# Designing a minibinder for SUN domain-containing protein 2-like from Neopterygii

Target sequence: MHPGKCWAFSGSQGFLTIALSLPVRVTHVTLEHIPKSLSPTGRIDSAPREFAVYGLSGFDEQEEGKFLGRFTYNSDGEPIQTFELPDSVKDVYRAVQLRVLSNWGNPEYSCVYRFRVHGQPLPH

Starting binder: MTEEEFLKEMEKAAEEALKEGKKVPAIGLVKANGQTFYFDKDGEILASKDGKNNVPLKMPNIIDKNHVEADFIVVGSSKDSEKYQ

Predicted starting complex, target first:
């Protein structure tokens, strides 16, 4: 993980849709940012703060999707943070959408270094 | 080829590889603020729909019979790396 080698987008709101290669029962998501010790400024204000996760049955950008949860990436926490979905929405999806809703104070841009989707392939 | 057709072919290839006990990429395509990236069977970017690319040159992904970890991660070099944090 190298500072600046991220998916950067303008502002504090952005979306990222991952279309899975096969149907997956999704259970967790992970966000990662660089630790403050590796930041050239000592701050991680470009890190996502609040974000929402949606599960999609198809690949249409206009699909609203099923709300899977709203979470906060803790800027004082570990660099790698994993979030378990509520049991009621652990189900099979073809795609997962990350919606970044705010950041930790950067007025110009936000960075996503890693977003990971965890689960099991359809079904055992 | 449509996005749906591409993803159906990726699913077929993934199912065949899993029968052979192989690991396969978990992601067929990514949409990042409306820009679309397609990935090949080795996790390399095939194309960008909008011609701009500040998204990873390669995405490591893992599927096996019991486990999926689908990573979106920036792993390539970036001329803009000093611009962002």
């Amino acid at each position: 993980m190298h500072p600046g080698k991220c998916w950067a987008f303008s502002g504090s709101q952005g979306f990222l849709t991952i279309a899975l290669s096969l149907p997956v029962r999704v259970t967790h998501v992970t966000l990662e940012h660089i630790p403050k010790s590796l930041s050239p400024t000592g701050r991680i204000d470009s890190a996502p703060r609040e974000f929402a996760v949606y599960g999609l049955s198809g690949f249409d950008e206009q699909e609203e999707g099923k709300f899977l949860g709203r979470f906060t990436y803790n800027s004082d926490g570990e660099p790698i943070q994993t979030f378990e979905l509520p049991d009621s929405v652990k189900d099979v999806y073809r795609a997962v959408q990350l919606r970044v809703l705010s950041n930790w104070g950067n007025p110009e841009y936000s960075c996503v270094y890693r977003f990971r989707v965890h689960g099991q392939p359809l079904p055992h | 080829m449509t996005e749906e057709e591409f993803l159906k072919e990726m699913e077929k290839a993934a199912e065949e590889a899993l029968k052979e006990g192989k690991k396969v990429p978990a992601i067929g395509l990514v949409k990042a603020n409306g820009q679309t990236f397609y990935f090949d069977k080795d996790g390399e970017i095939l194309a960008s729909k909008d011609g701009k690319n500040n998204v990873p040159l390669k995405m490591p992904n893992i599927i096996d019979k019991n486990h999926v970890e689908a990573d979106f991660i920036v792993v390539g070099s970036s001329k803009d790396s000093e611009k962002y944090q």

All structures and binding outcomes here are computed predictions, not measurements.

## Mutant 1

A colleague expects a binder with K31Y, K65D and Y84R to bind more poorly than the parent sequence (the best design so far). Do you agree?

Result: Yes, predicted binding is weaker, and the mutant cannot be placed reliably. The parent's Lys31 forms a salt bridge with target Glu61, which tyrosine cannot do, and its Tyr84 rests against target Ala8 and Tyr109. Either change could matter; Lys65 only grazes the target.

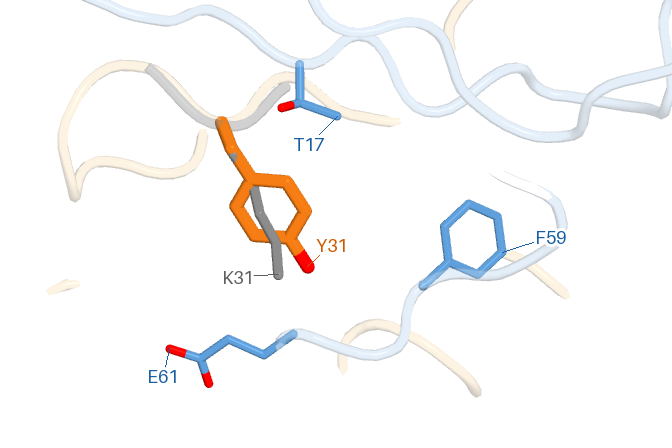
K31Y near target Thr17, Phe59 and Glu61, with the old side chain gray, the new one orange and target residues blue. Only one of the repeated predictions is pictured each time, with dashes for its possible hydrogen bonds; the description keeps to bonds found in a majority of the models.

## Mutant 2

Do L7F, P25A and A70L hurt binding?

Result: Yes, they are predicted to hurt, leaving the binding geometry uncertain. The parent's helical Leu7 lies against target Ala19 and Phe59, where a ring may fit poorly. Its Pro25 and Ala70 form backbone hydrogen bonds with target Ser21 and Val117, so those mutations are suspects too.

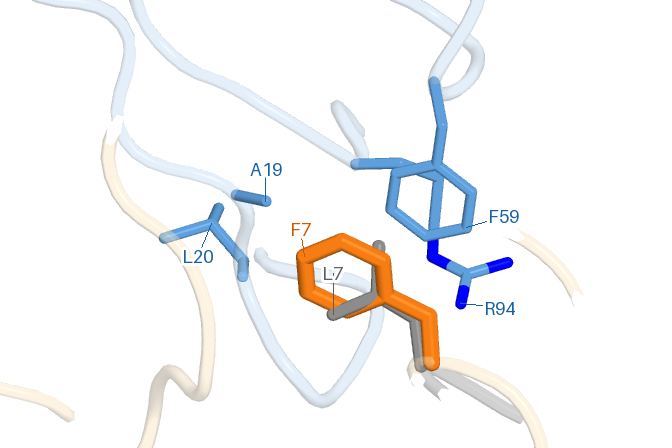
L7F near target Ala19, Leu20, Phe59 and Arg94.

## Mutant 3

Is the combination L29Y, I63W and S77Y an upgrade?

Result: No, more of a predicted sidegrade. Binder Tyr29 preserves leucine's backbone pairing with target Ala19. Trp63 keeps target Leu22 and adds Pro121, while Tyr77 settles against target Lys5. Binder Val68 loses some packing, possibly offsetting these gains.

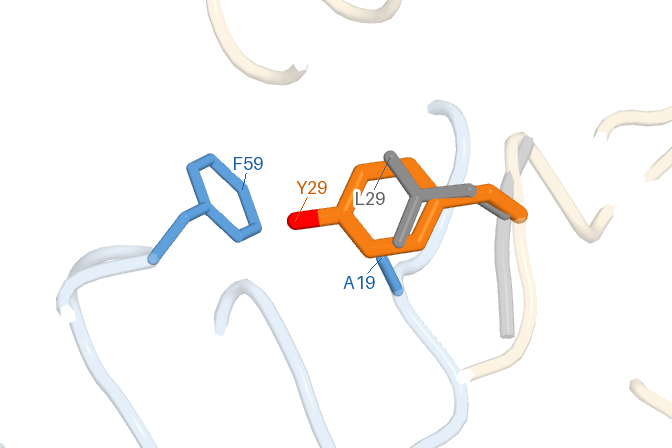
L29Y near target Ala19 and Phe59.

## Mutant 4

Is a colleague right that L29W, N33T and N66Q weaken binding?

Result: Yes, modelled binding is poorer, with no dependable placement. Tryptophan may be too bulky for binder position 29, although tyrosine is tolerated. Threonine may disrupt the hydrogen bonds that loop residue Asn33 makes with target Phe15. The parent's Asn66 hardly meets the target.

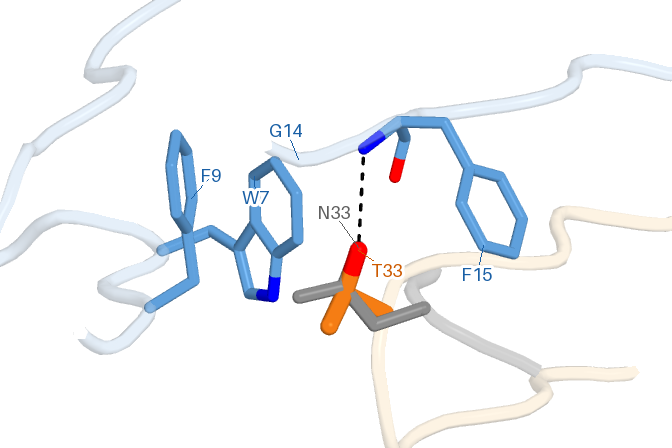
N33T near target Trp7, Phe9, Gly14 and Phe15.

## Mutant 5

Does binding suffer with L7F, I63V and D64E?

Result: Yes, predicted binding suffers, and the complex is poorly defined. Both mutants containing L7F fare worse, suggesting crowding near target Ala19 and Phe59, though neither isolates it. Shortening binder Ile63 could also cost its contact with target Leu22; Asp64 is peripheral.

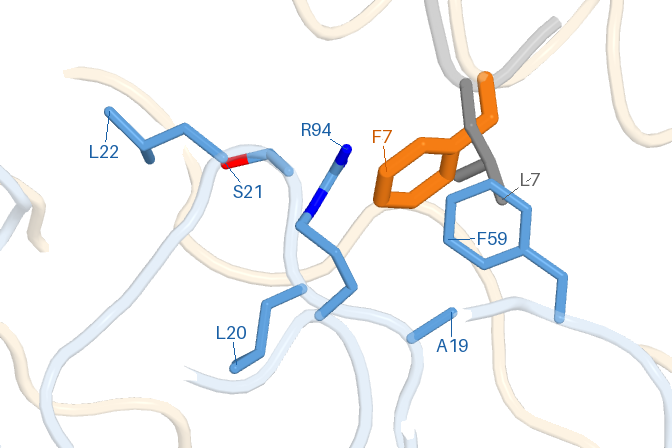
L7F near target Ala19, Ser21, Leu22, Phe59 and Arg94.

## Mutant 6

Do N33Q, V68F and E69S make an upgrade?

Result: No, the predictions suggest a sidegrade. Binder Phe68 extends valine's hydrophobic contacts to target Leu20, but the short Ser69 largely gives up target Arg116 and His118. Gln33 still hydrogen-bonds to target Phe15, though their backbone pairing disappears. Gains and losses may cancel.

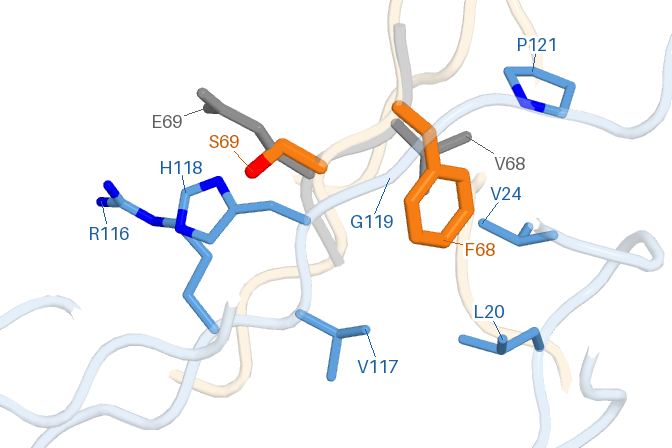
V68F and E69S near target Leu20, Val24, Arg116, His118 and Pro121.

## Mutant 7

A colleague thinks K65W, H67N and Q85H reduce binding. What is your opinion?

Result: Predicted binding is comparable. Binder Trp65 reaches target His124, and position 67 stays marginal. His85 retains glutamine's contact with target Pro40 and its hydrogen bonds to Ser46, Tyr109 and Tyr113. These use the binder's backbone, which may explain the tolerance.

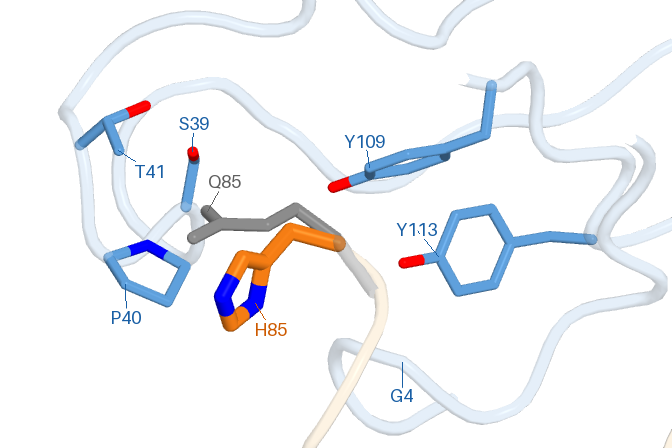
Q85H near target Pro40, Thr41, Tyr109 and Tyr113.

## Mutant 8

Do N33R, A70V and F72I hurt binding?

Result: No, computed binding is essentially unchanged. Binder Ile72 trades phenylalanine's contacts with target Trp7, Leu16 and Val112 for Ile18. Arg33 hydrogen-bonds to target Ala8 instead of Phe15. Val70 and Ile72 maintain backbone pairing with target Val117 and Phe115, probably keeping the strand anchored.

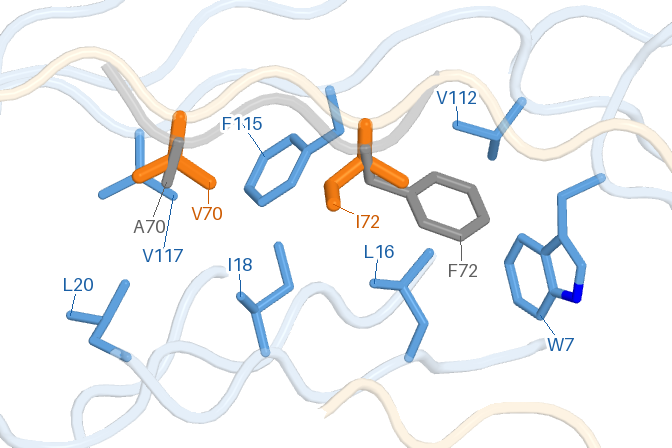
F72I and A70V near target Trp7, Leu16, Ile18, Phe115 and Val117.

## Mutant 9

Is E11K with A32M an upgrade?

Result: No, it is modelled as a sidegrade. Reversing the charge at binder position 11 removes a salt bridge with target Arg94. Met32 keeps alanine's contact with target Trp7 and reaches Leu16, while binder Glu69 gains a salt bridge with target Arg116, perhaps compensating.

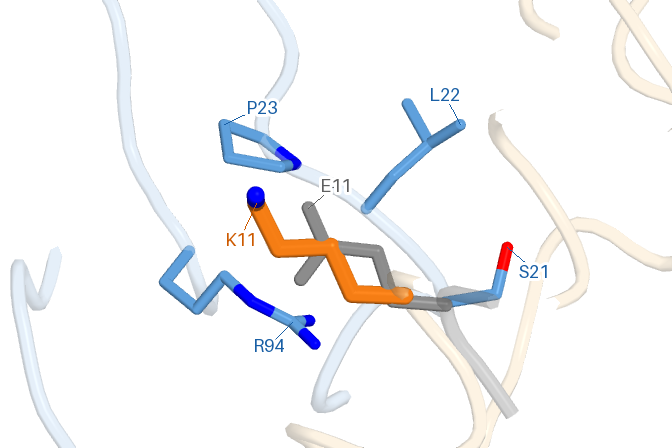
E11K near target Ser21, Leu22, Pro23 and Arg94.

## Mutant 10

Would you agree with a colleague that N33V, E69A and F72R impair binding?

Result: Yes, predicted binding is far weaker, and no convincing complex emerges. Arg72 would put a charge where the binder's phenylalanine meets hydrophobic target Trp7, Leu16 and Val112. Val33, like the earlier threonine, branches near the backbone and may distort the binder's loop. Shortening Glu69 seems less suspect, since serine is tolerated.

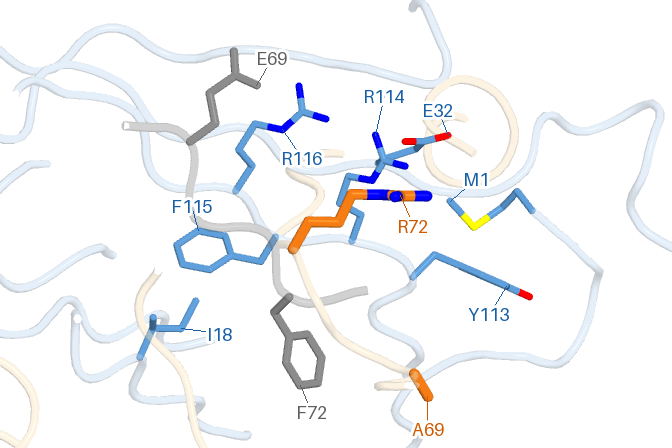
F72R and E69A, laid onto the parent's pose, near target Ile18, Arg114, Phe115 and Arg116.

## Mutant 11

Do E4R and I73E hurt binding?

Result: No, they are predicted to help greatly, and this mutant becomes the parent sequence. Binder Ile73 merely lies against target Arg114; glutamate keeps that contact and adds a salt bridge. Charge pairing is the likeliest explanation, since binder position 4 makes no stable contact before or after. However, the mutations are not separated, and contacts around target Ala19 and Ser21 also shift.

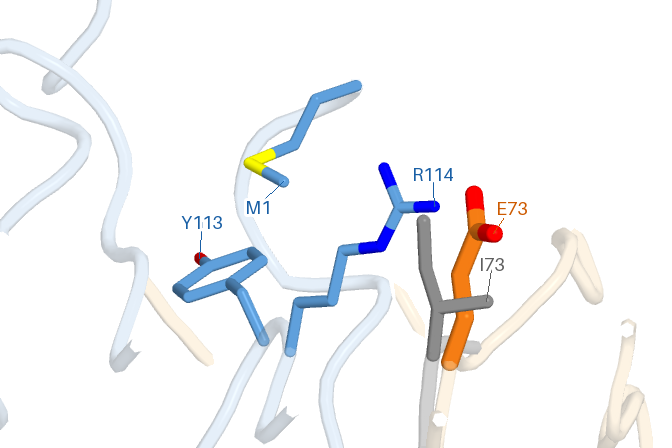
I73E near target Met1, Tyr113 and Arg114.

## Mutant 12

Are F6K, E20S and E73P an upgrade?

Result: No, a predicted downgrade. Binder Pro73 loses both the packing and the salt bridge with target Arg114, and proline generally suits strands poorly. Binder helix positions 6 and 20 stay clear of the target, so losing Glu73 is the probable cause.

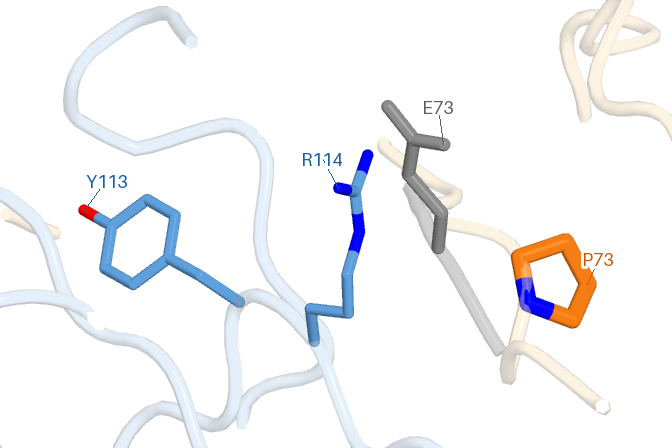
E73P near target Tyr113 and Arg114.

## Mutant 13

A colleague suspects that A32L, K52L and N61I bind more poorly than the parent sequence. Is that so?

Result: No, predicted binding is stronger, and all three mutations carry forward. Binder Leu32 extends alanine's contact with target Trp7 to hydrophobic Leu16. Methionine also reaches Leu16 without a net gain, so leucine's shape or the accompanying mutations may matter. Binder Leu52 makes no lasting contact, and Ile61 only brushes target Ala19 and Ser21.

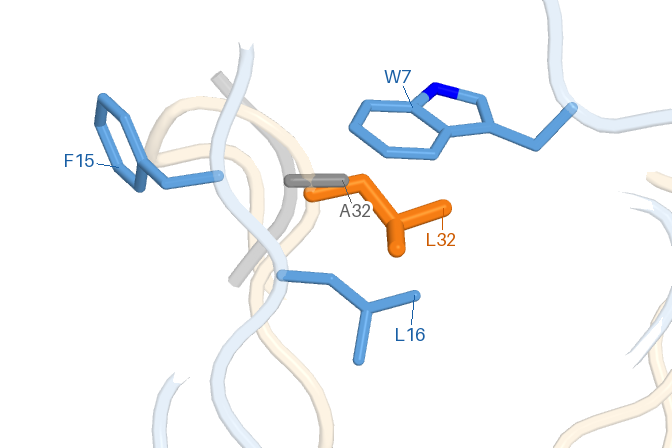
A32L near target Trp7, Phe15 and Leu16.

## Mutant 14

Do A13I, I45T and A47K harm binding?

Result: No, they help in the prediction, giving a new parent sequence. None of these positions holds a steady target contact before or after, so the effect may be indirect. Binder Arg4 and Leu7 gain contacts with target Phe59 and Ala19, but others vanish, and binder Glu3 approaches the like-charged target Glu61. The contacts do not clearly explain the gain.

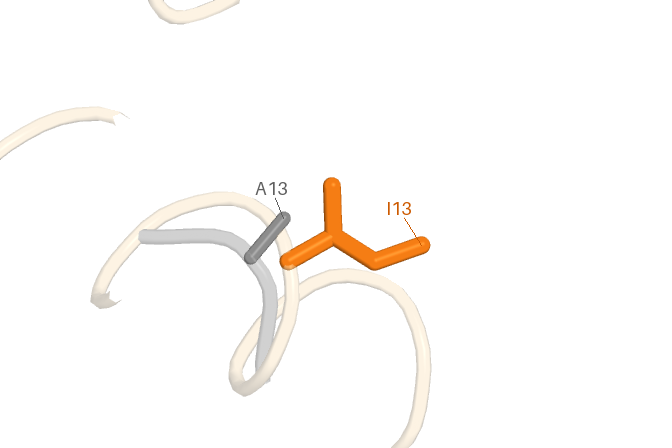
A13I, with no target residue close enough to be drawn.

## Mutant 15

Do L29V, L32I and V74T amount to an upgrade?

Result: No, a large predicted downgrade, with the binder's position unresolved. Branching near the backbone at binder positions 29 and 32 may spoil the fit against target Ala19, Trp7 and Leu16. Thr74 adds a hydroxyl where the binder's valine nestles against target Lys5, Cys6 and Trp7. Any of these could contribute.

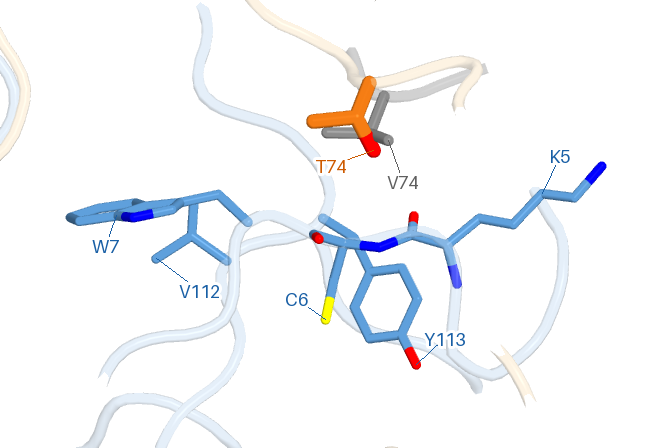
V74T near target Lys5, Cys6, Trp7, Val112 and Tyr113.

## Mutant 16

A colleague believes D50N, M59L and H67K weaken binding. Would you say the same?

Result: Yes, predicted binding is far weaker. Binder loop positions 50 and 59 lack stable target contacts in either version, and Lys67, like histidine, only skims target Gly119 and Pro121. The contacts leave this drop unexplained.

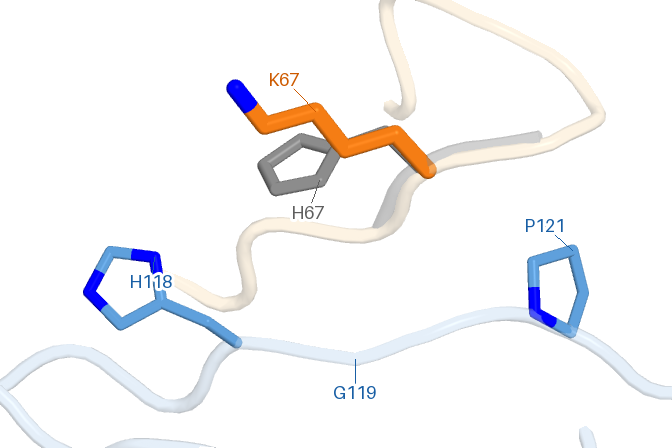
H67K near target His118, Gly119 and Pro121.

## The best design

Mutant 14 is the best overall, with a confidently modelled interface and far better predicted binding than the start. It carries E4R, A13I, A32L, I45T, A47K, K52L, N61I and I73E.

Final binder: MTEREFLKEMEKIAEEALKEGKKVPAIGLVKLNGQTFYFDKDGETLKSKDGLNNVPLKMPIIIDKNHVEADFEVVGSSKDSEKYQ

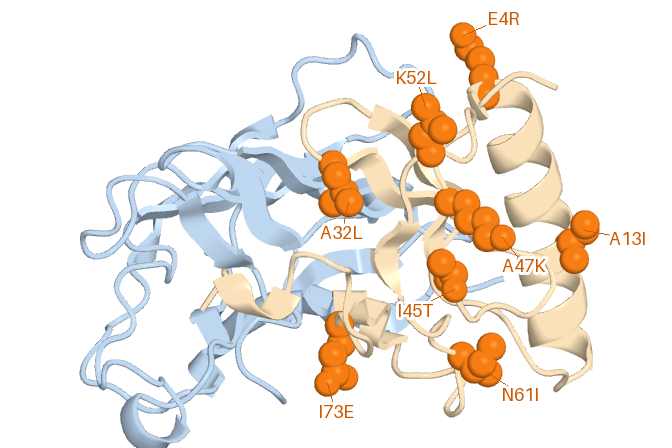
The final complex, with the target pale blue, the binder pale orange and side chains that differ from the start as orange spheres.

## What this target wants

The predictions favor two paired binder strands: residues 28–33 along target Phe15 to Ala19, and residues 68–74 along target Tyr113 to Gly119. Around target Trp7, they favor hydrophobic binder side chains: Leu32, Phe72 (isoleucine is tolerated) and Val74. Binder Leu7 and Leu29 cover target Ala19, and Val68 meets target Val24 and Pro121.

They also favor complementary charges, especially binder Glu73 opposite target Arg114. Binder Asp71, Glu69, Glu11 and Lys31 pair with target Arg114, Arg116, Arg94 and Glu61 respectively, although Glu69 and Glu11 appear replaceable.

Changes to avoid in the binder include arginine at 72, proline at 73, phenylalanine at 7, tryptophan or valine at 29, and threonine or valine at 33. Each is tested only alongside other mutations, so these warnings are inferences. Positions away from the interface also deserve care, since changing them can move predicted binding either way.